The target is a MerR family transcriptional regulator from Bacillales, possibly a single domain of it.

Target sequence: MYQISEAARQVGISIPTIRYYEKLGLIDEAPKNERGYKLYSQTAIHYLGFIVNLRETDMSLEKIKRYVDAYKAGDNAECYAILQAHALEVESELQKRQQILTKIHYKVSHFNKLKGGGK

Starting binder sequence: SELERALRALREEFEREVREILRRVAASGGSPDAREEARFGLFSALLRLLLQRVVARHRAAQEEARRRQQ

Computed backbone of the complex, before any changes:
């Protein structure tokens, strides 16, 4: 069992972020000991780490909440669908960014030709 | 079980990670806690596998674009 500061250190996020995720229901609120401190099991920290990974791949808090609710409900098909849809969205955004970069390269390459073409 | 079948179906693509998950389930004797740990491991592996496919498709698209310029 670990205090919140150690949990935060292990997953690489701030203490306020852990508390925010608890408030949103993305992770279960950790039980308190006799002195009132929250204690996180290794299992809870692994689960928190998964949520952090989803955020780092640009998944919205809303989609993460849908995943968490489906997971708690035992709805494995919905969990899979959410993760698959997220991967497809990441791929689509990458393709869009690459197309924009290609357009930028073309404009840069043709800037001086357009400027000088009036002669 | 359905979970075990899903893990076996993934095995050919990402054999090492799936083998580790199945090993944990076998070592636990299939207790409820071990099944939940394996379920979490499945979805963790699925996320990685799906994102690895995105990277692979991107690299393939870049190589195809380069070949067309030659």
């Amino acid at each position: 069992m670990y205090q919140i500061s150690e949990a935060a250190r292990q997953v690489g996020i701030s203490i306020p972020t852990i508390r925010y995720y608890e408030k949103l229901g993305l992770i279960d609120e950790a039980p308190k000991n006799e002195r009132g401190y929250k204690l996180y099991s290794q299992t809870a920290i692994h689960y928190l780490g998964f949520i952090v990974n989803l955020r780092e791949t640009d998944m919205s808090l809303e989609k993460i909440k849908r995943y968490v609710d489906a997971y708690k409900a035992g709805d494995n098909a919905e969990c899979y669908a959410i993760l698959q849809a997220h991967a497809l969205e990441v791929e689509s955004e990458l393709q869009k960014r690459q197309q924009i970069l290609t357009k930028i390269h073309y404009k840069v390459s043709h800037f001086n030709k357009l400027k000088g073409g009036g002669k | 079980s359905e979970l075990e079948r899903a893990l076996r179906a993934l095995r050919e693509e990402f054999e090492r990670e799936v083998r580790e998950i199945l090993r944990r389930v076998a070592a636990s004797g299939g207790s409820p806690d071990a099944r939940e740990e394996a379920r979490f491991g499945l979805f963790s592996a699925l996320l990685r596998l799906l994102l690895q496919r995105v990277v692979a498709r991107h690299r393939a698209a870049q190589e195809e674009a380069r070949r067309r310029q030659q």

All structures and changes in binding described here come from computation, not from experiment.

The first mutant combines V18Q and F43H, and the result is a large predicted loss. Binder V18, in helix 1, has no steady contact with the target, whereas F43, in helix 2, lies against target Y71, N76, C79 and Y80. The mutant has no reliably modelled position on the target, and we cannot tell which substitution is responsible.

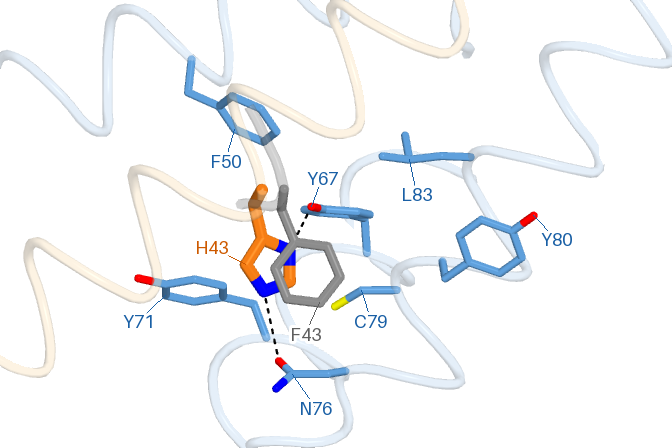
Close-up of F43H near target Y71, N76, C79 and Y80, with the old side chain gray, the new one orange and target residues blue. Each close-up shows one of several predicted models, with close polar atoms joined by dashes; the text follows the consensus of the predictions, so the two can differ.

R39I with F43G comes out far behind in the prediction. Binder R39 rests against target Y71 and hydrogen-bonds to its backbone and to N76. Isoleucine's side chain cannot make such bonds, and glycine removes the ring at 43 altogether. No convincing complex emerges, and either change could be the cause.

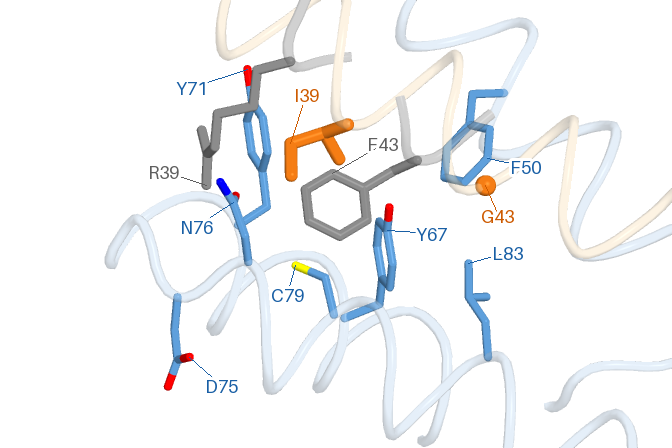
Close-up of F43G and R39I with target Y67, Y71, N76 and C79.

Pairing R39I with R57H gives a much poorer predicted binder. Further along helix 2, binder R57 forms a salt bridge with target E91, which a shorter, mostly neutral histidine would struggle to keep. Both arginines go at once, and the binding mode becomes uncertain.

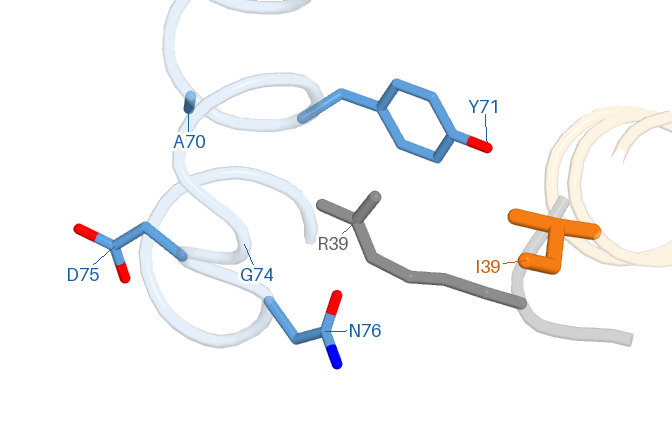
Close-up of R39I with target Y71, G74 and N76.

F43T with L51T is predicted to weaken binding greatly. Binder L51 touches target T57, and F43 fills the space between Y71 and Y80. Threonine is smaller and more polar than either, so lost packing is plausible, though there is no trustworthy complex to inspect.

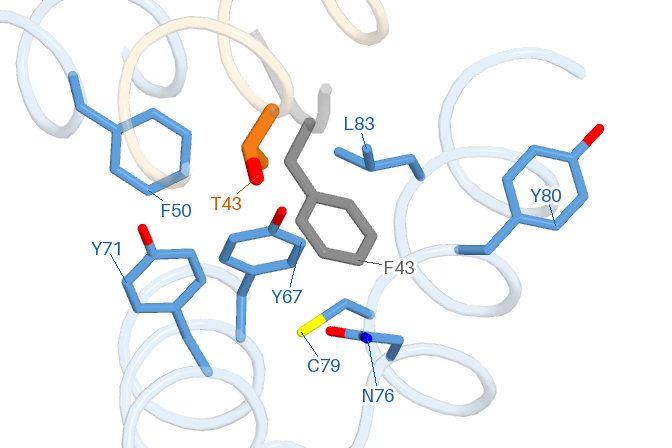
Close-up of F43T with target Y71, N76, C79 and Y80.

R39I alone brings a large predicted loss, again without a well-defined placement. This substitution is therefore enough to account for both double mutants that contain it. The likely explanation is that isoleucine lacks arginine's reach and its hydrogen bonds to the target's Y71 backbone and N76.

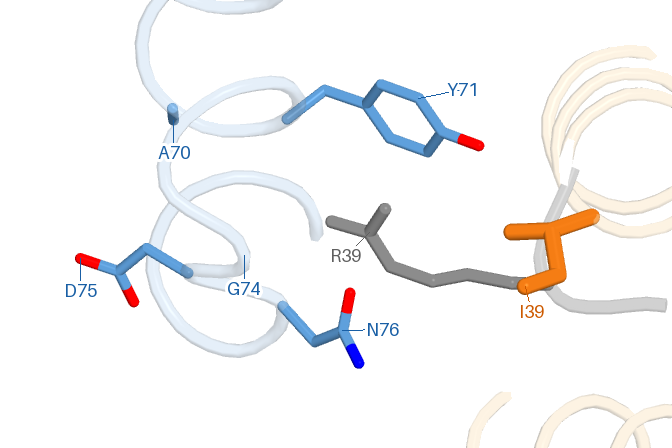
Close-up of R39I beside target Y71, D75 and N76.

With E36V and L51S, the design falls far behind in the prediction. Valine cannot reproduce the hydrogen bond from binder E36 to target Y71, and serine offers little of leucine's nonpolar surface to target T57. The complex is too uncertain to show which matters more.

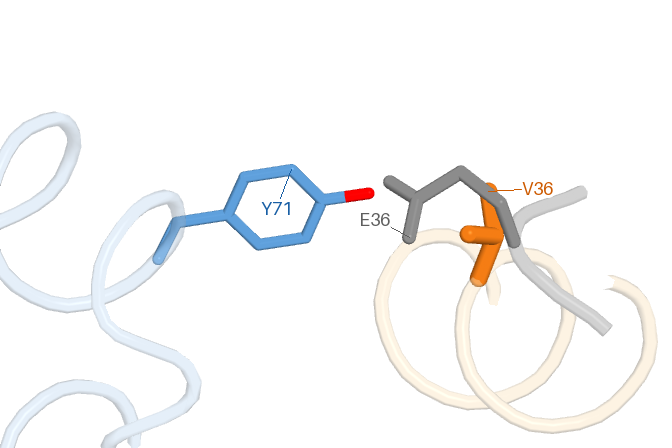
Close-up of E36V with target Y71.

L47F yields a predicted gain. Leucine at binder position 47, in the middle of helix 2, touches target F50 and L54. Phenylalanine keeps those neighbours and also reaches T57, L83 and H86, which suggests that it fills a largely hydrophobic hollow that leucine leaves partly empty. This mutant becomes the best design so far.

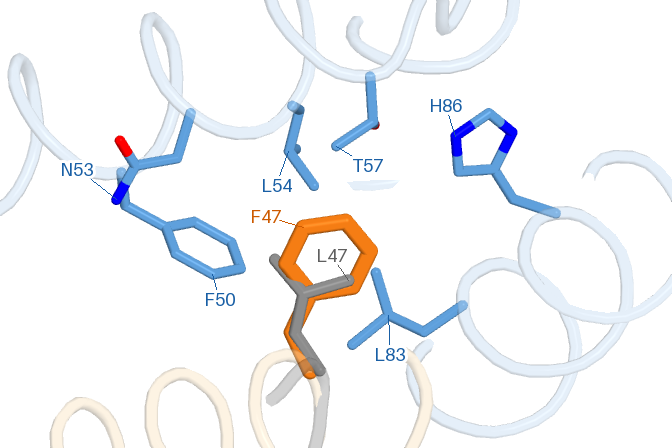
Close-up of L47F with target F50, L54, T57, L83 and H86.

On that background, A65E leaves predicted binding essentially unchanged. Position 65 lies near the end of helix 2, and neither residue makes a lasting contact with the target, so the new charge seems to have no partner there. It is not carried forward.

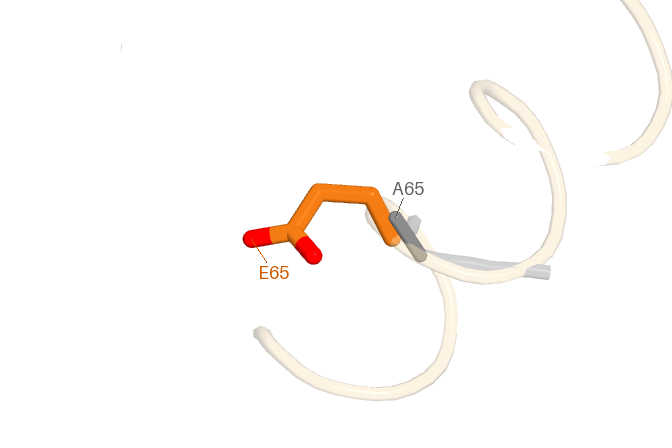
Close-up of A65E, with no target residue near enough to be drawn.

F43T by itself makes a far poorer predicted binder. In the best design so far, F43 sits against target Y71, N76 and C79; with threonine, the binder finds no dependable placement. A short, branched side chain probably cannot fill the space a ring occupies.

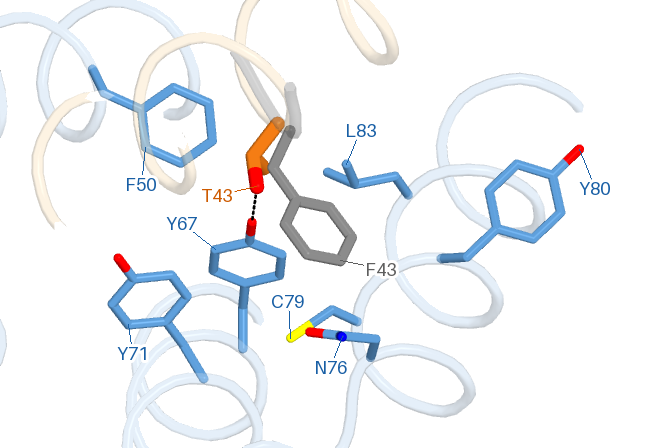
Close-up of F43T among target Y67, Y71, N76 and C79.

F43H together with L46Y comes out far ahead in the prediction. Binder H43 keeps the phenylalanine's neighbours, adds contact with target Y80, and hydrogen-bonds to Y67 and N76. Binder Y46 touches Y80, as leucine did, and extends to L83. Meanwhile R39 settles against target N76, and binder L3 and L7 lose their contacts in the region of target Q84 and L88.

A polar ring at 43 and a broader side chain at 46 plausibly suit this tyrosine-rich surface, but neither can take the credit alone. Recall that F43H accompanied a large predicted loss with V18Q in the starting design, so context may matter. Both substitutions join L47F in the best design so far.

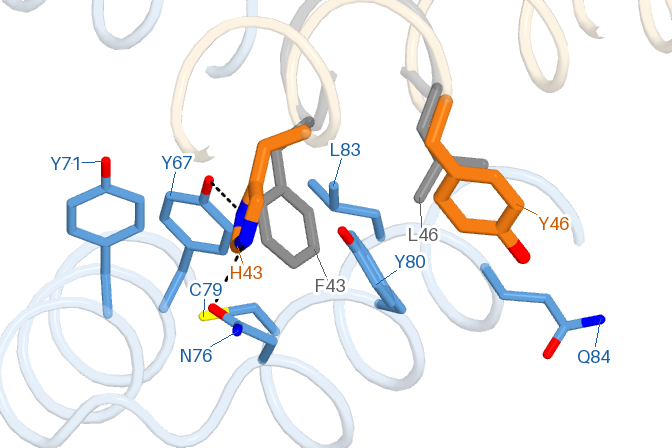
Close-up of F43H and L46Y with target Y67, Y71, N76, Y80 and L83.

V54P with R57N is predicted to weaken binding severely. Binder V54 lies against target A87 and E91, and proline there is liable to bend helix 2. Asparagine, meanwhile, has no charge for the salt bridge to E91. No credible complex is obtained, and the effects cannot be separated.

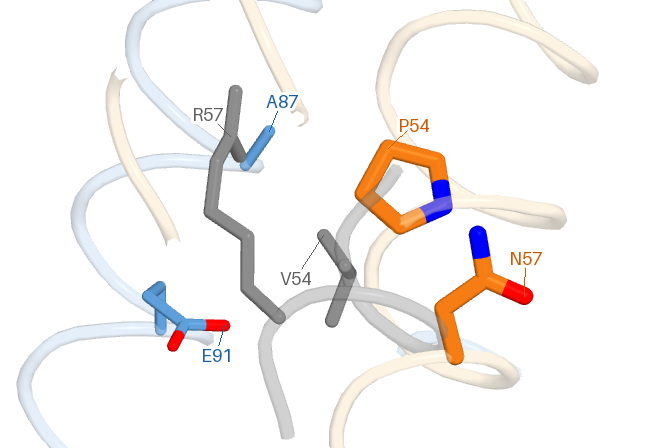
Close-up of V54P and R57N with target A87 and E91.

For F47S, the predicted loss is large. Serine still touches target F50 but gives up L54, T57, L83 and H86. This mirrors L47F and supports the idea that the hollow needs a bulky, nonpolar occupant.

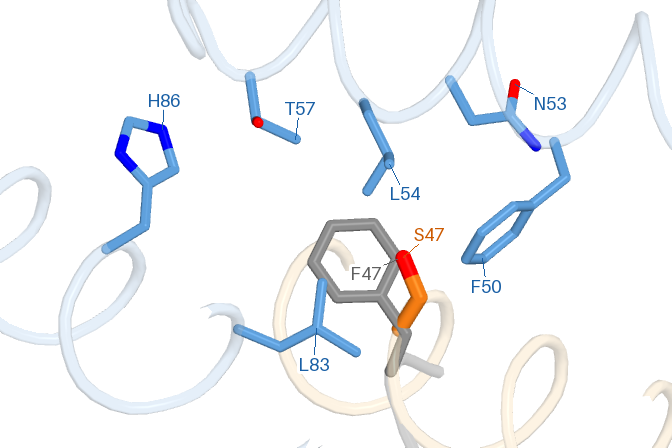
Close-up of F47S with target F50, L54, T57, L83 and H86.

R39Y ends up far behind in the prediction. Tyrosine preserves contact with target Y71 and N76, including the hydrogen bond to N76, but loses the bond to the Y71 backbone. Binder E36 also loses its bond to Y71 and H43 its packing against N76, while binder E37 gains a bond to target H46. Arginine may help organize this whole cluster.

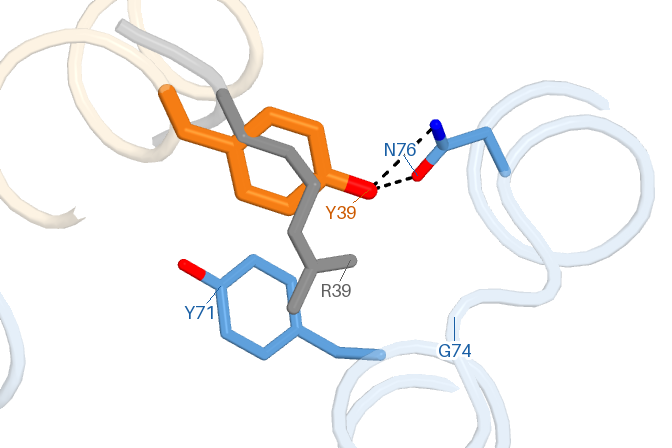
Close-up of R39Y with target Y71, G74 and N76.

L50F gives a much poorer predicted binder. Binder L50 fits against target L83, Q84 and A87, whereas phenylalanine meets Y80 and L83, and the binder shifts. Its L3 and L7 pick up target contacts, but R39 and H43 no longer nestle against N76, and H43 leaves Y80. The ring appears too bulky for this spot, so enlarging a leucine does not always pay.

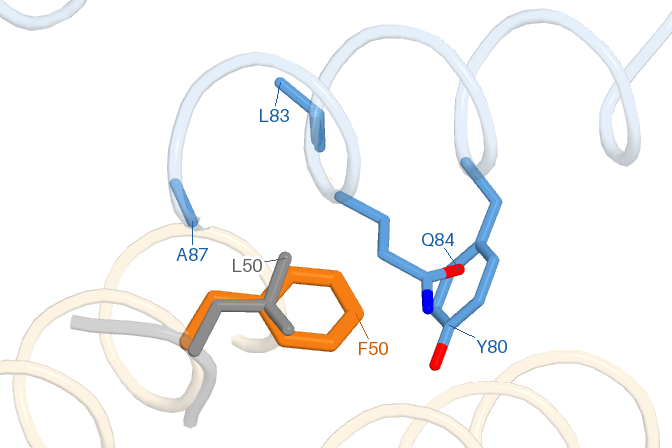
Close-up of L50F with target Y80, L83, Q84 and A87.

Combining E36P and L50W produces a large predicted loss, with no reliable arrangement of the two proteins. Proline cannot supply the hydrogen bond from binder E36 to target Y71 and may disturb the helix. Tryptophan at 50 is larger even than phenylalanine, so crowding is plausible, though not isolated here.

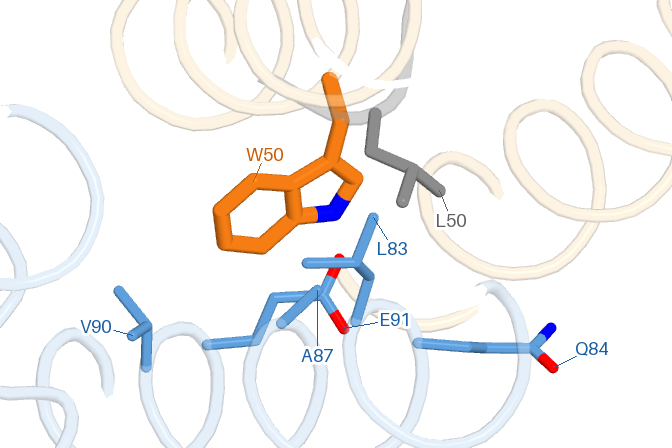
Close-up of L50W with target L83, Q84, A87 and E91.

F40R with F47M is predicted to weaken binding sharply. Binder F40 lies among the rings of target H46, Y47 and F50, where arginine would introduce a charge, and methionine at 47 lacks phenylalanine's broad, flat face. The modelled complex is too doubtful to apportion the loss.

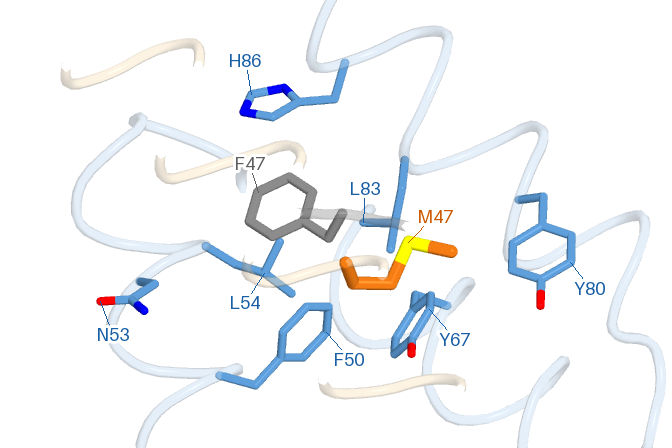
Close-up of F47M with target F50, L54, L83 and H86.

L42V comes out about level in the prediction. Both leucine and valine at binder position 42 only graze target Y80, so there is probably little to lose at this edge of the interface. The leucine stays.

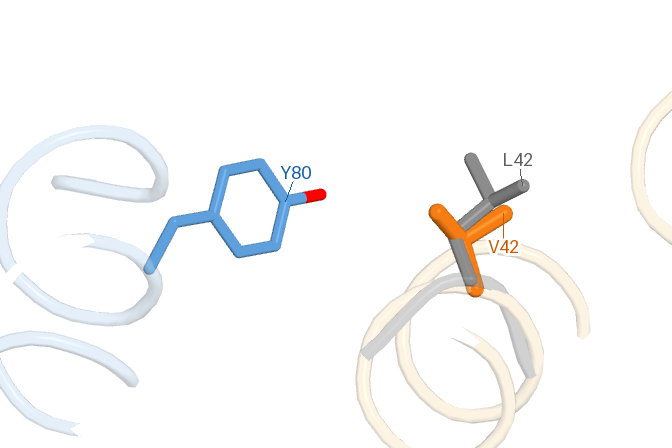
Close-up of L42V with target Y80.

The mutant carrying R39H and F47L is a far poorer predicted binder. Histidine at 39 touches target Y71 and hydrogen-bonds to N76 but, like tyrosine, misses the Y71 backbone. Leucine at 47 merely brushes target L54 and L83. Binder H43 loses its packing against N76, while binder E37 gains bonds to target T43 and H46. Both substitutions give up contacts, and both may contribute.

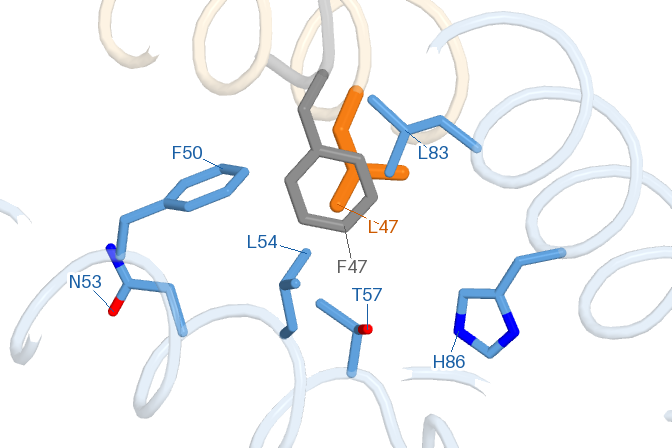
Close-up of F47L with target F50, L54, L83 and H86.

R57Y brings a predicted loss, though a more moderate one. Tyrosine lies against target E91 but cannot form arginine's salt bridge, which suggests that the charge pairing is worth more than simple contact. The arginine is retained.

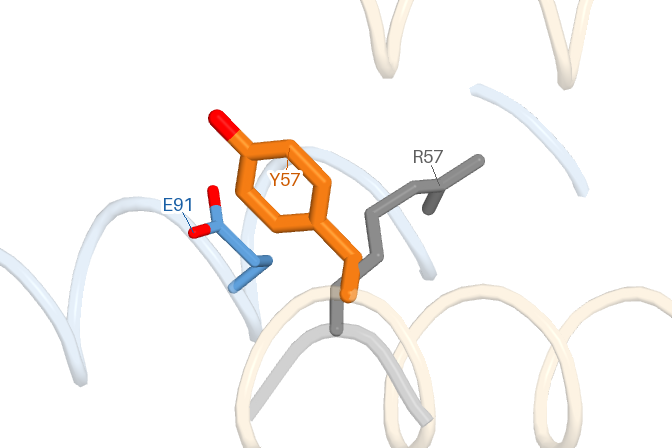
Close-up of R57Y with target E91.

The best design overall carries F43H, L46Y and L47F. It comes out far ahead of the start in the prediction, and its interface is modelled with confidence.

Final binder sequence: SELERALRALREEFEREVREILRRVAASGGSPDAREEARFGLHSAYFRLLLQRVVARHRAAQEEARRRQQ

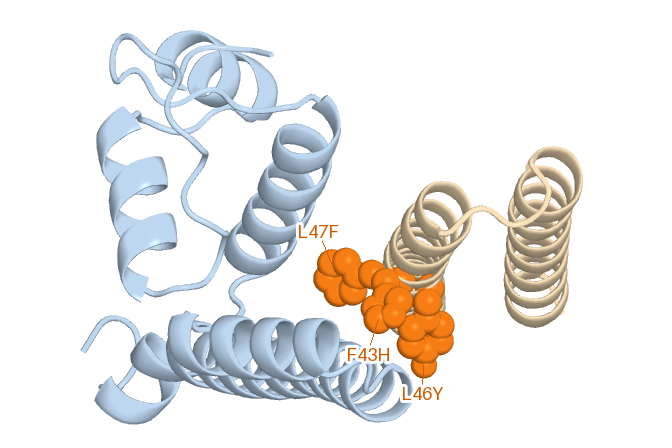
The whole final complex, with the target pale blue, the binder pale orange and the side chains that differ from the start as orange spheres.

The predictions favor a binder that presents one face of helix 2, with polar contacts on either side of a hydrophobic centre. At one end, they favor arginine at 39, bonded to the target's Y71 backbone and N76, with E36 also bonded to Y71. They favor a ring at 43, best as histidine bonded to target Y67 and N76 when accompanied by tyrosine at 46 against Y80 and L83.

In the centre, the preferred residues are phenylalanine at 47, filling the hollow between target F50, L54, T57, L83 and H86, and the smaller leucine at 50, against L83, Q84 and A87. At the other end, arginine at 57 pairs with target E91. Binder F40, S44, L51, V54 and H58 complete the packing, although no mutant isolates their contributions.

The predictions argue against replacing either interface arginine, putting small side chains at 43 or 47, or placing an aromatic ring at 50. Proline in helix 2 also looks unwise, though it appears only in double mutants. The substitutions at 42 and 65 make little predicted difference.